The target, a LuxR family transcriptional regulator from Streptomyces: MKGKRVSRVLIVESHDRSGLRPVLEAVDAMVVVGEAADAVQAVKAAKEYRPDVVIMDVSLPGQGAVEATGQLLGLGFPPKVLAVTTSSPDGRVLEVLRAGASGFVVQDCGPDELAHAVRIVAAGGIVLDPRIMQTLTRGRPSTGSHDLLGRIGDLTDEERQMLALIGGGHTNQRIADECRLSITRVKTHVSRLVQRLGLEYRIQAAVLAWEAGIVGRD

The starting design, a 64-residue minibinder: MDIEFKALEISFNIYEIGELDPDDELMKKYYDELKEAIKTGDEEKLDELYDEVDEAYDEILENQ

Predicted structure:
């Protein structure tokens, strides 16, 4: 390896769900070092292979994903845990995050999105698929979909493009590259956009982009 | 709800700092403080960490 990091990934998914390995092996920046079908196997494999990231399918039977996450994070060389779900958010996703997972993605995201999430998590970052954030904003004094469309309708084309990139989970560096701006300018523009939408945080803007259907649908 | 959004925002900003100035000890310090504040529900610590991380991010950008 020419000094570039290759993320070592352990996959935890039940035996009758086997779609993740081919997707991850197609990405040059990571290698699958093992697979496990339950919490006991996951901890054993993590001790043996010392992965950087564990991809945890939250669909494991019972409380298996929560148990595995807690045990993995208690190891002497704990991996980062990225949760994966096939469905809308439920209590297990939140329980895995509370146990210390570094984020989650929805399995129907493309292979490039999954690889991107793994790289962010391996580097110590946190990834949250905007689709789950919709559940976390429920019950707030928010406006209806008509009001949301009005706020988005007032955006310039450049602002809409930036909102779409935010909804895609891109870093400020990636947005700077796409928009041909400095990172400093991107940080300022993102802050202004978030404020103009009546929001406090970038993550809320990402959720709005998903609700409005303007996240890149490749 | 606000705690979760703020924690995620802090984490994103820490990651951005690490891309610009890879300092493993500082990154570990920030993430450890964030995890503890989430675990204990310490909103005051989250507010302080948010401001600290945002200021550090701005300083790194000013020095480019």
């Amino acid at each position: 390896m020419k000094g570039k990091r290759v993320s070592r990934v352990l996959i935890v998914e039940s035996h009758d769900r086997s779609g993740l390995r081919p997707v991850l092996e197609a990405v040059d920046a990571m290698v699958v070092v093992g697979e496990a079908a339950d919490a006991v196997q996951a901890v054993k494999a993590a001790k043996e292979y010392r992965p950087d990231v564990v991809i945890m399918d939250v669909s494991l039977p019972g409380q298996g994903a929560v148990e595995a996450t807690g045990q993995l994070l208690g190891l002497g060389f704990p991996p980062k845990v990225l949760a994966v779900t096939t469905s809308s958010p439920d209590g297990r996703v939140l329980e895995v995050l509370r146990a210390g997972a570094s984020g989650f993605v929805v399995q129907d995201c493309g292979p490039d999105e999954l690889a991107h999430a793994v790289r962010i998590v391996a580097a110590g970052g946190i990834v949250l698929d905007p689709r789950i954030m919709q559940t976390l904003t429920r019950g707030r004094p928010s406006t209806g979909s008509h009001d949301l469309l009005g706020r988005i309708g007032d955006l310039t084309d450049e602002e809409r493009q930036m909102l779409a990139l935010i909804g895609g989970g891109h870093t400020n560096q990636r947005i700077a590259d796409e928009c041909r701006l400095s990172i400093t300018r991107v940080k300022t523009h993102v802050s202004r956009l978030v404020q103009r939408l009546g929001l406090e945080y970038r993550i809320q803007a990402a959720v709005l982009a998903w609700e409005a259907g303007i996240v890149g649908r490749d | 709800m606000d705690i979760e959004f703020k924690a995620l925002e802090i984490s994103f900003n820490i990651y951005e700092i690490g891309e610009l100035d890879p300092d493993d000890e500082l990154m570990k310090k920030y993430y450890d403080e964030l995890k503890e504040a989430i675990k204990t529900g310490d909103e005051e610590k989250l507010d302080e960490l948010y401001d600290e991380v945002d200021e550090a991010y701005d300083e790194i950008l000013e020095n480019q």

The site combined a hydrophobic patch (target Leu128, Met133 and Ile203) with a more polar stretch around target Thr171, Asn172 and Arg202. The binder's first helix spanned both, with Phe5 and Leu8 on the patch and Glu9, Phe12 and Glu16 along the polar stretch. Its second helix touched a target loop at Gly124 and Gly125, and its third offered two aspartates to target Lys187. All structures here were modeled, and all outcomes were predicted from those models rather than measured.

## Leu8Gln and Glu19Arg

Together, Leu8Gln and Glu19Arg seemed to hurt predicted binding. Binder Leu8 had rested on the hydrophobic patch, while Glu19 only grazed target Thr171 and Gln173. The mutant could not be placed reliably. Burying a polar amide was a plausible cost, but neither substitution was tested alone.

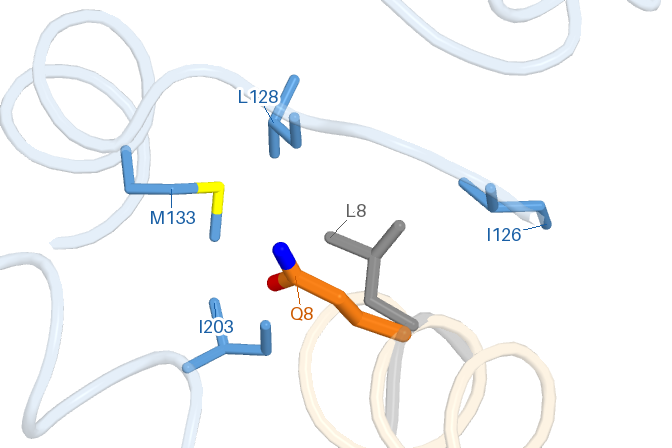
Leu8Gln overlaid on the earlier pose, with the old side chain gray, the new one orange, and target Leu128, Met133 and Ile203 blue. Throughout, dashed lines are the polar contacts of just the one model drawn; only those that persist from model to model count as bonds in the text.

## Glu9Pro and Glu16Gln

The mutant carrying Glu9Pro and Glu16Gln was predicted to bind more loosely than the baseline, still the starting design. The two glutamates had hydrogen-bonded to the target backbone, at Arg202 and Asn172 respectively, and no convincing pose emerged without them. Proline may also have distorted the first helix.

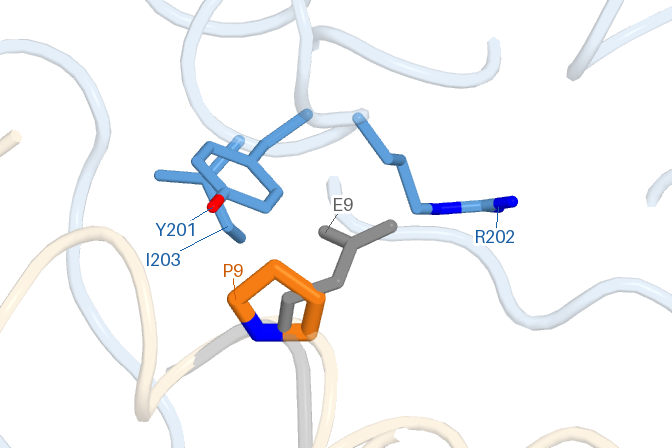
Glu9Pro overlaid on the earlier pose, beside target Tyr201, Arg202 and Ile203.

## Leu8Phe

For Leu8Phe, predicted affinity stayed about level, and the baseline stood. The ring kept target Leu128 and Ile203 but lost Met133, while binder Phe12 picked up target Asn172 and binder Tyr50 settled against target Tyr201. Gains and losses may have canceled.

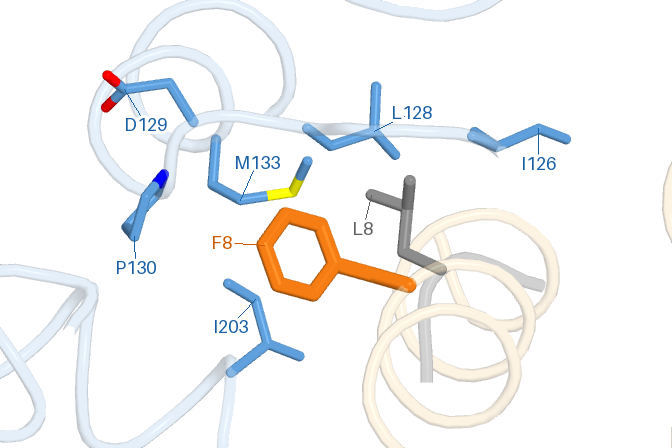
Leu8Phe among target Leu128, Pro130, Met133 and Ile203.

## Glu16Arg

The Glu16Arg substitution appeared to weaken modeled binding. Glutamate had accepted a hydrogen bond from the backbone of target Asn172, and the mutant found no dependable pose. Arginine cannot accept that bond, which may explain the loss.

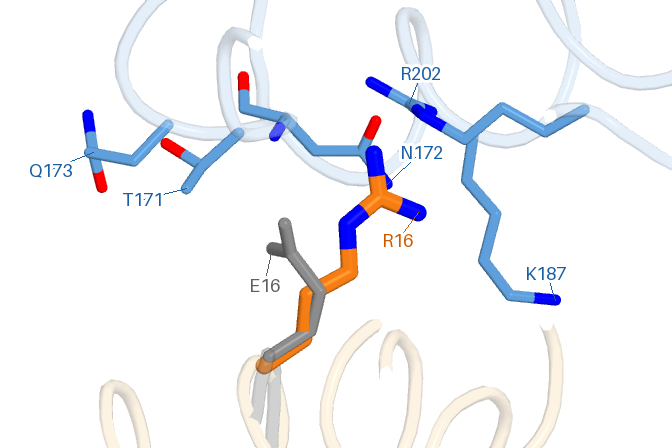
Glu16Arg overlaid on the earlier pose, near target Thr171, Asn172, Lys187 and Arg202.

## Glu9Ile

Glu9Ile came out of the prediction as probably looser than the baseline. Binder Glu9 had lain against target Tyr201 and Arg202, bonding to the latter's backbone. The mutant's placement was uncertain, but isoleucine could offer only packing where a polar tip seemed necessary.

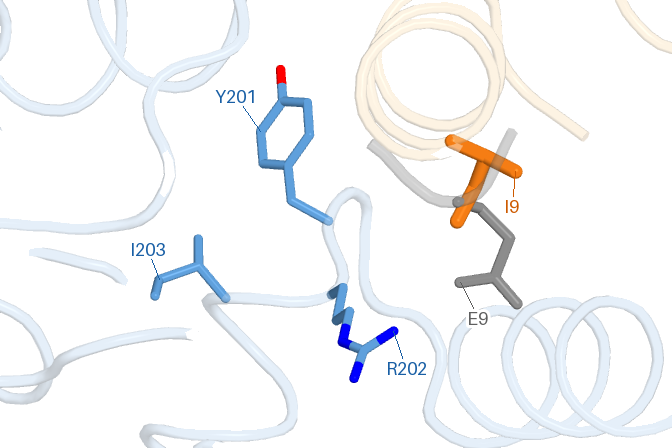
Glu9Ile beside target Tyr201, Arg202 and Ile203.

## Met1Tyr

With Met1Tyr, computed affinity was essentially unchanged, and the substitution was not kept. Neither side chain made lasting contact with the target from the binder's N-terminus, so the ring presumably had little to contribute.

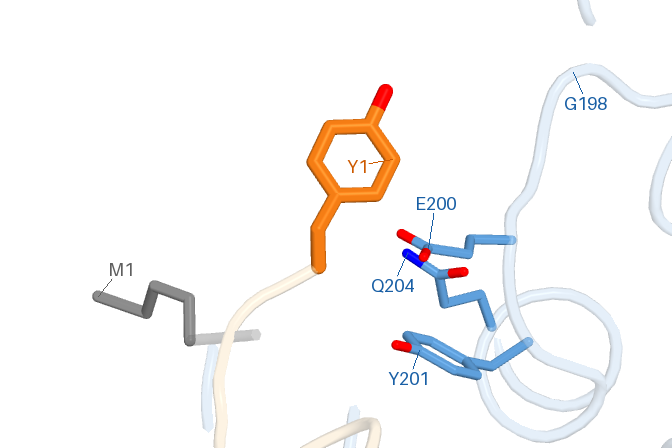
Met1Tyr near target Glu200, Tyr201 and Gln204, with the old binder overlaid on the new pose.

## Tyr50Leu

Tyr50Leu seemed to help predicted binding and became the baseline. On the binder's third helix, tyrosine had only brushed target Tyr201, whereas leucine packed against it. Binder Glu19 also gained contact with target Thr171 and Gln173, including a hydrogen bond to the threonine. The smaller side chain may have let the binder seat more closely.

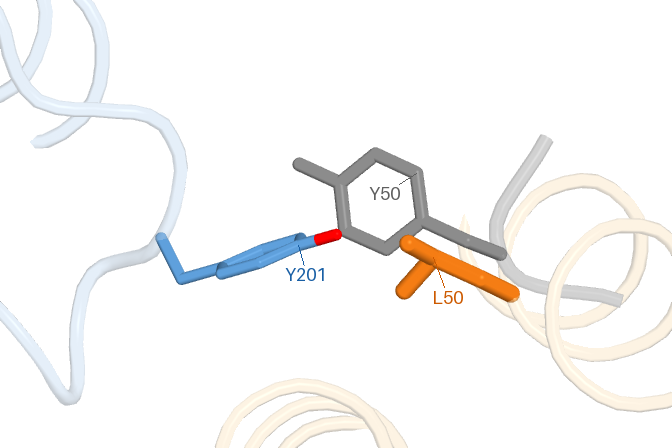
Tyr50Leu beside target Tyr201.

## Glu16Met

Glu16Met was predicted to be far looser than the new baseline. The glutamate had touched target Thr171 and Asn172, and without it the pose became unreliable. Methionine has similar reach, so the loss pointed to the carboxylate and its bond to the target backbone.

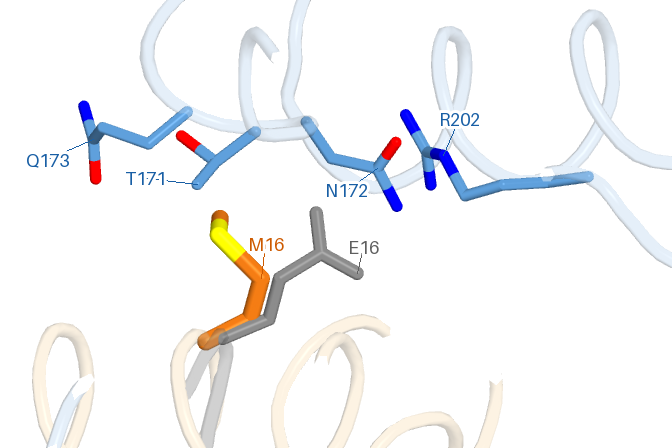
Glu16Met overlaid on the earlier pose, near target Thr171, Asn172 and Gln173.

## Glu9Phe

For Glu9Phe, predicted affinity fell sharply. In this baseline, binder Glu9 bonded to the backbone of both target Arg202 and Ile203, and the mutant had no well-defined placement. Like isoleucine, phenylalanine would probably leave those amides without a partner.

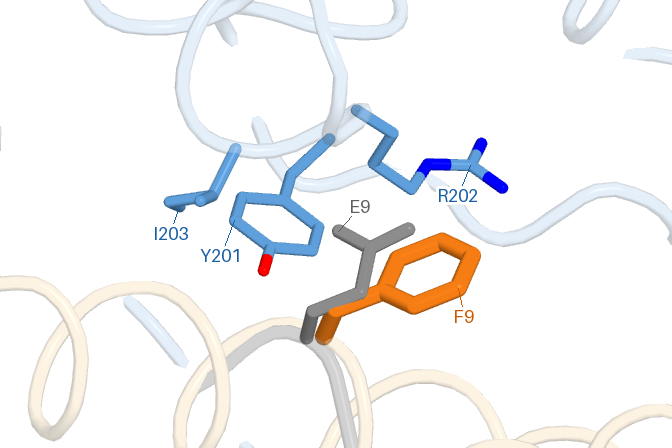
Glu9Phe overlaid on the earlier pose, beside target Tyr201, Arg202 and Ile203.

## Asp54Ser

The Asp54Ser substitution appeared to hurt computed binding. It removed a salt bridge from the third helix to target Lys187 and left the pose in doubt. Serine is short and neutral, and binder Asp58 apparently could not compensate.

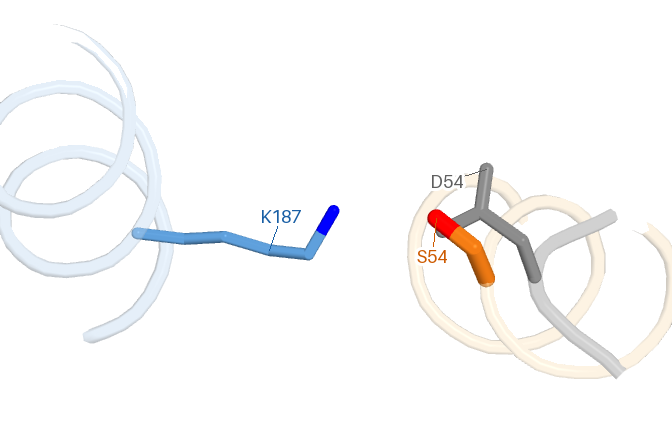
Asp54Ser beside target Lys187.

## Phe12Arg

Phe12Arg was modeled as much looser than the baseline. From the middle of the first helix, the ring had leaned on target Thr171 and Arg202. No trustworthy pose remained, plausibly because a flat packing surface had given way to a positive charge beside a target arginine.

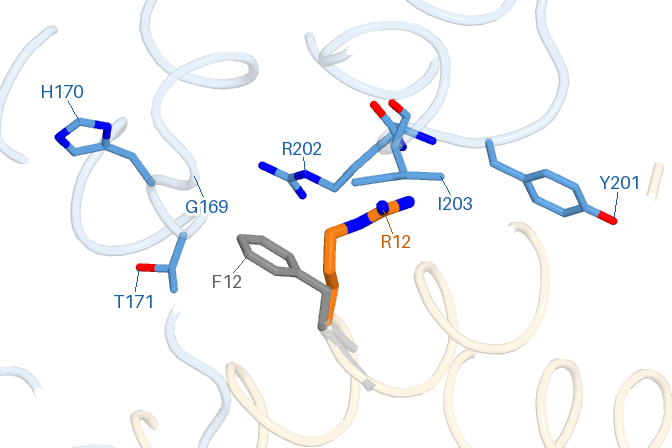
Phe12Arg overlaid on the earlier pose, among target His170, Thr171 and Arg202.

## Glu19Tyr

With Glu19Tyr, expected affinity dropped. Binder Glu19 had been hydrogen-bonded to target Thr171 and in contact with Gln173. A bulky ring may have fitted this polar edge poorly, though the mutant's position was too uncertain to tell.

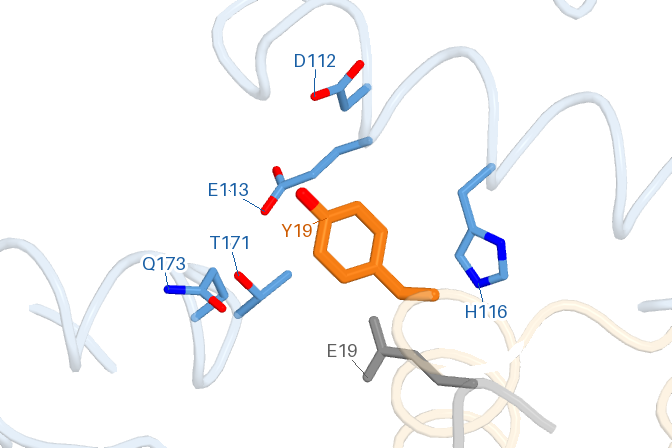
Glu19Tyr near target His116, Thr171 and Gln173.

## Leu8Phe and Tyr15Arg

Pairing Leu8Phe with Tyr15Arg seemed to improve predicted binding, and both joined Tyr50Leu in the baseline. Where leucine had touched target Leu128 and Ile203, phenylalanine also reached Asp129, Pro130 and Met133. Binder Arg15 traded the tyrosine's packing against target Ile120 and Thr171 for a hydrogen bond to target His116. Binder Phe5 and Phe12 gained contacts, while Glu19 lost its hold.

Leu8Phe alone had been neutral in an earlier background, and Tyr15Arg was never isolated, so the credit belonged to the pair.

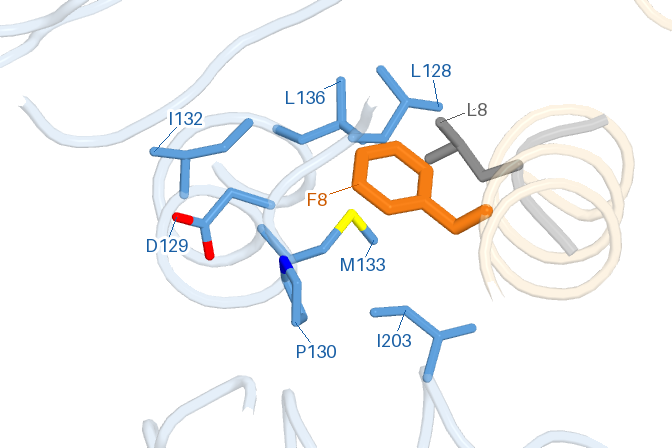
Leu8Phe among target Leu128, Asp129, Pro130, Met133 and Ile203.

## Phe12Asn and Leu61Tyr

The Phe12Asn and Leu61Tyr mutant was predicted to bind far more weakly than the baseline. Binder Phe12 had covered target Thr171, Asn172 and Arg202, and binder Leu61 had met target Ile183 and Lys187. No clear pose survived. Losing the Phe12 ring was a reasonable suspect, given Phe12Arg, but Leu61Tyr may have contributed.

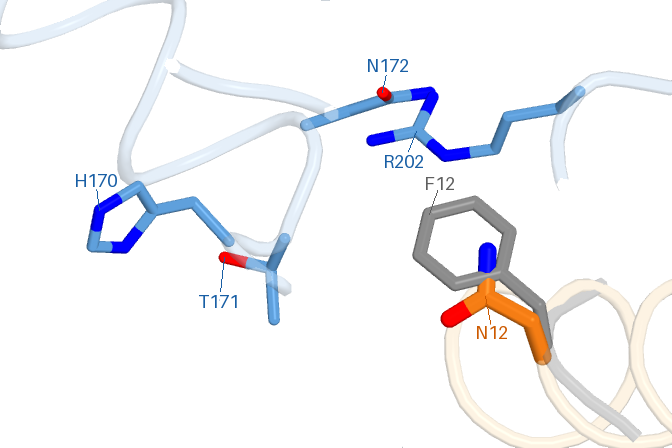
Phe12Asn overlaid on the earlier pose, beside target Thr171, Asn172 and Arg202.

## Met1Asn and Phe5Gln

For Met1Asn with Phe5Gln, computed affinity fell steeply. Binder Met1 had touched target Arg140, while binder Phe5 nestled among target Met133, Thr137, Tyr201, Ile203 and Gln204. The mutant could not be positioned with confidence. Stripping the ring from the hydrophobic patch seemed the likelier cause, although the two effects were not separated.

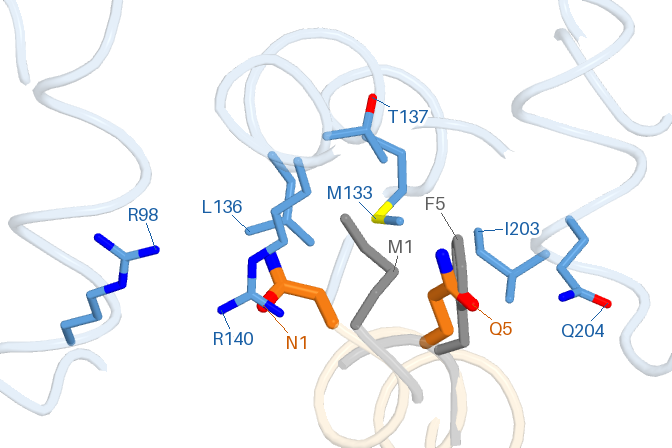
Phe5Gln and Met1Asn overlaid on the earlier pose, near target Met133, Thr137, Arg140 and Ile203.

## Tyr31Ala

Tyr31Ala appeared to help predicted binding greatly and was carried forward. On the second helix, alanine touched target Gly125 and Ile126 just as tyrosine had. The differences lay elsewhere: binder Phe8, Ile14 and Met27 gained target Val93, Ile126 and Ala123 respectively, while binder Phe5 lost target Tyr201. The tyrosine may have acted as a spacer, holding the binder off a glycine-rich loop better matched by a methyl group.

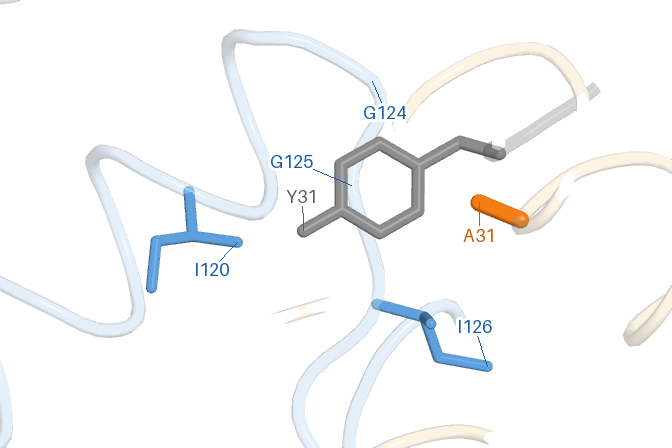
Tyr31Ala beside target Gly124, Gly125 and Ile126.

## Leu61Phe

Leu61Phe was, by prediction, probably looser than the baseline and was dropped. The ring kept target Ile183 and added Thr184, but binder Asp54 lost its salt bridge to target Lys187, and binder Met1 exchanged target Leu136 for Tyr201. Extra bulk near the end of the third helix may have shifted the binder at the expense of that charge pair.

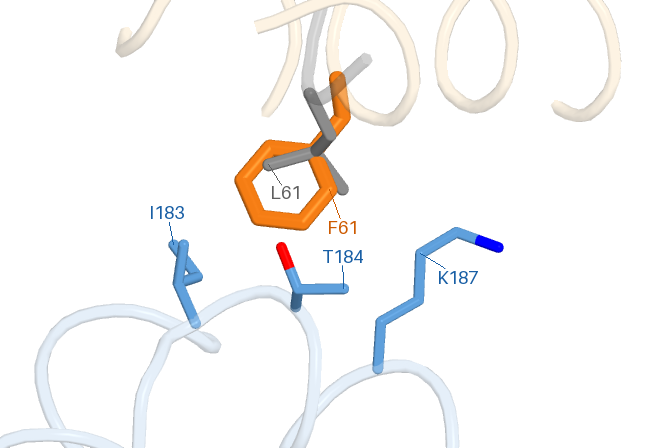
Leu61Phe beside target Ile183, Thr184 and Lys187.

## What the predictions favored

The best design combined Leu8Phe, Tyr15Arg, Tyr31Ala and Tyr50Leu, and was predicted to bind far better than the start, in a confidently modeled complex: MDIEFKAFEISFNIREIGELDPDDELMKKYADELKEAIKTGDEEKLDELLDEVDEAYDEILENQ

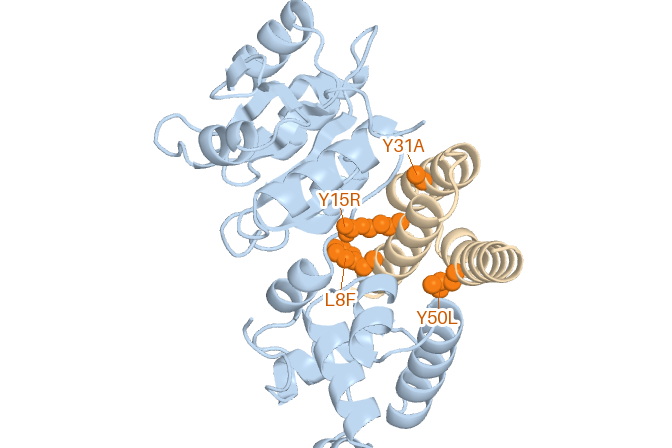
The final complex, with the target pale blue, the binder pale orange and the substituted side chains as orange spheres.

The predictions favored a first helix that matched both faces of the site. Binder Phe5 and Phe8 covered the hydrophobic patch, the latter paying off in company with Arg15, and Phe12 lay across target Thr171, Asn172 and Arg202. Glutamate was preferred over everything tried at binder positions 9, 16 and 19. In the final model, Glu9 still bonded to the target backbone, Glu16 rested against target Asn172, and Glu19 had replaced Arg15 as the hydrogen-bond partner of target His116.

On the other binder helices, the predictions favored modest size and complementary charge: alanine at 31 against the target's glycine-rich loop, leucines at 50 and 61, and Asp54 alongside Asp58 facing target Lys187. They argued against replacing the interface carboxylates tested, putting polar residues at binder positions 5, 8 or 12 (though 5 and 8 were tested that way only in double mutants), and placing aromatic bulk at 31, 50 or 61.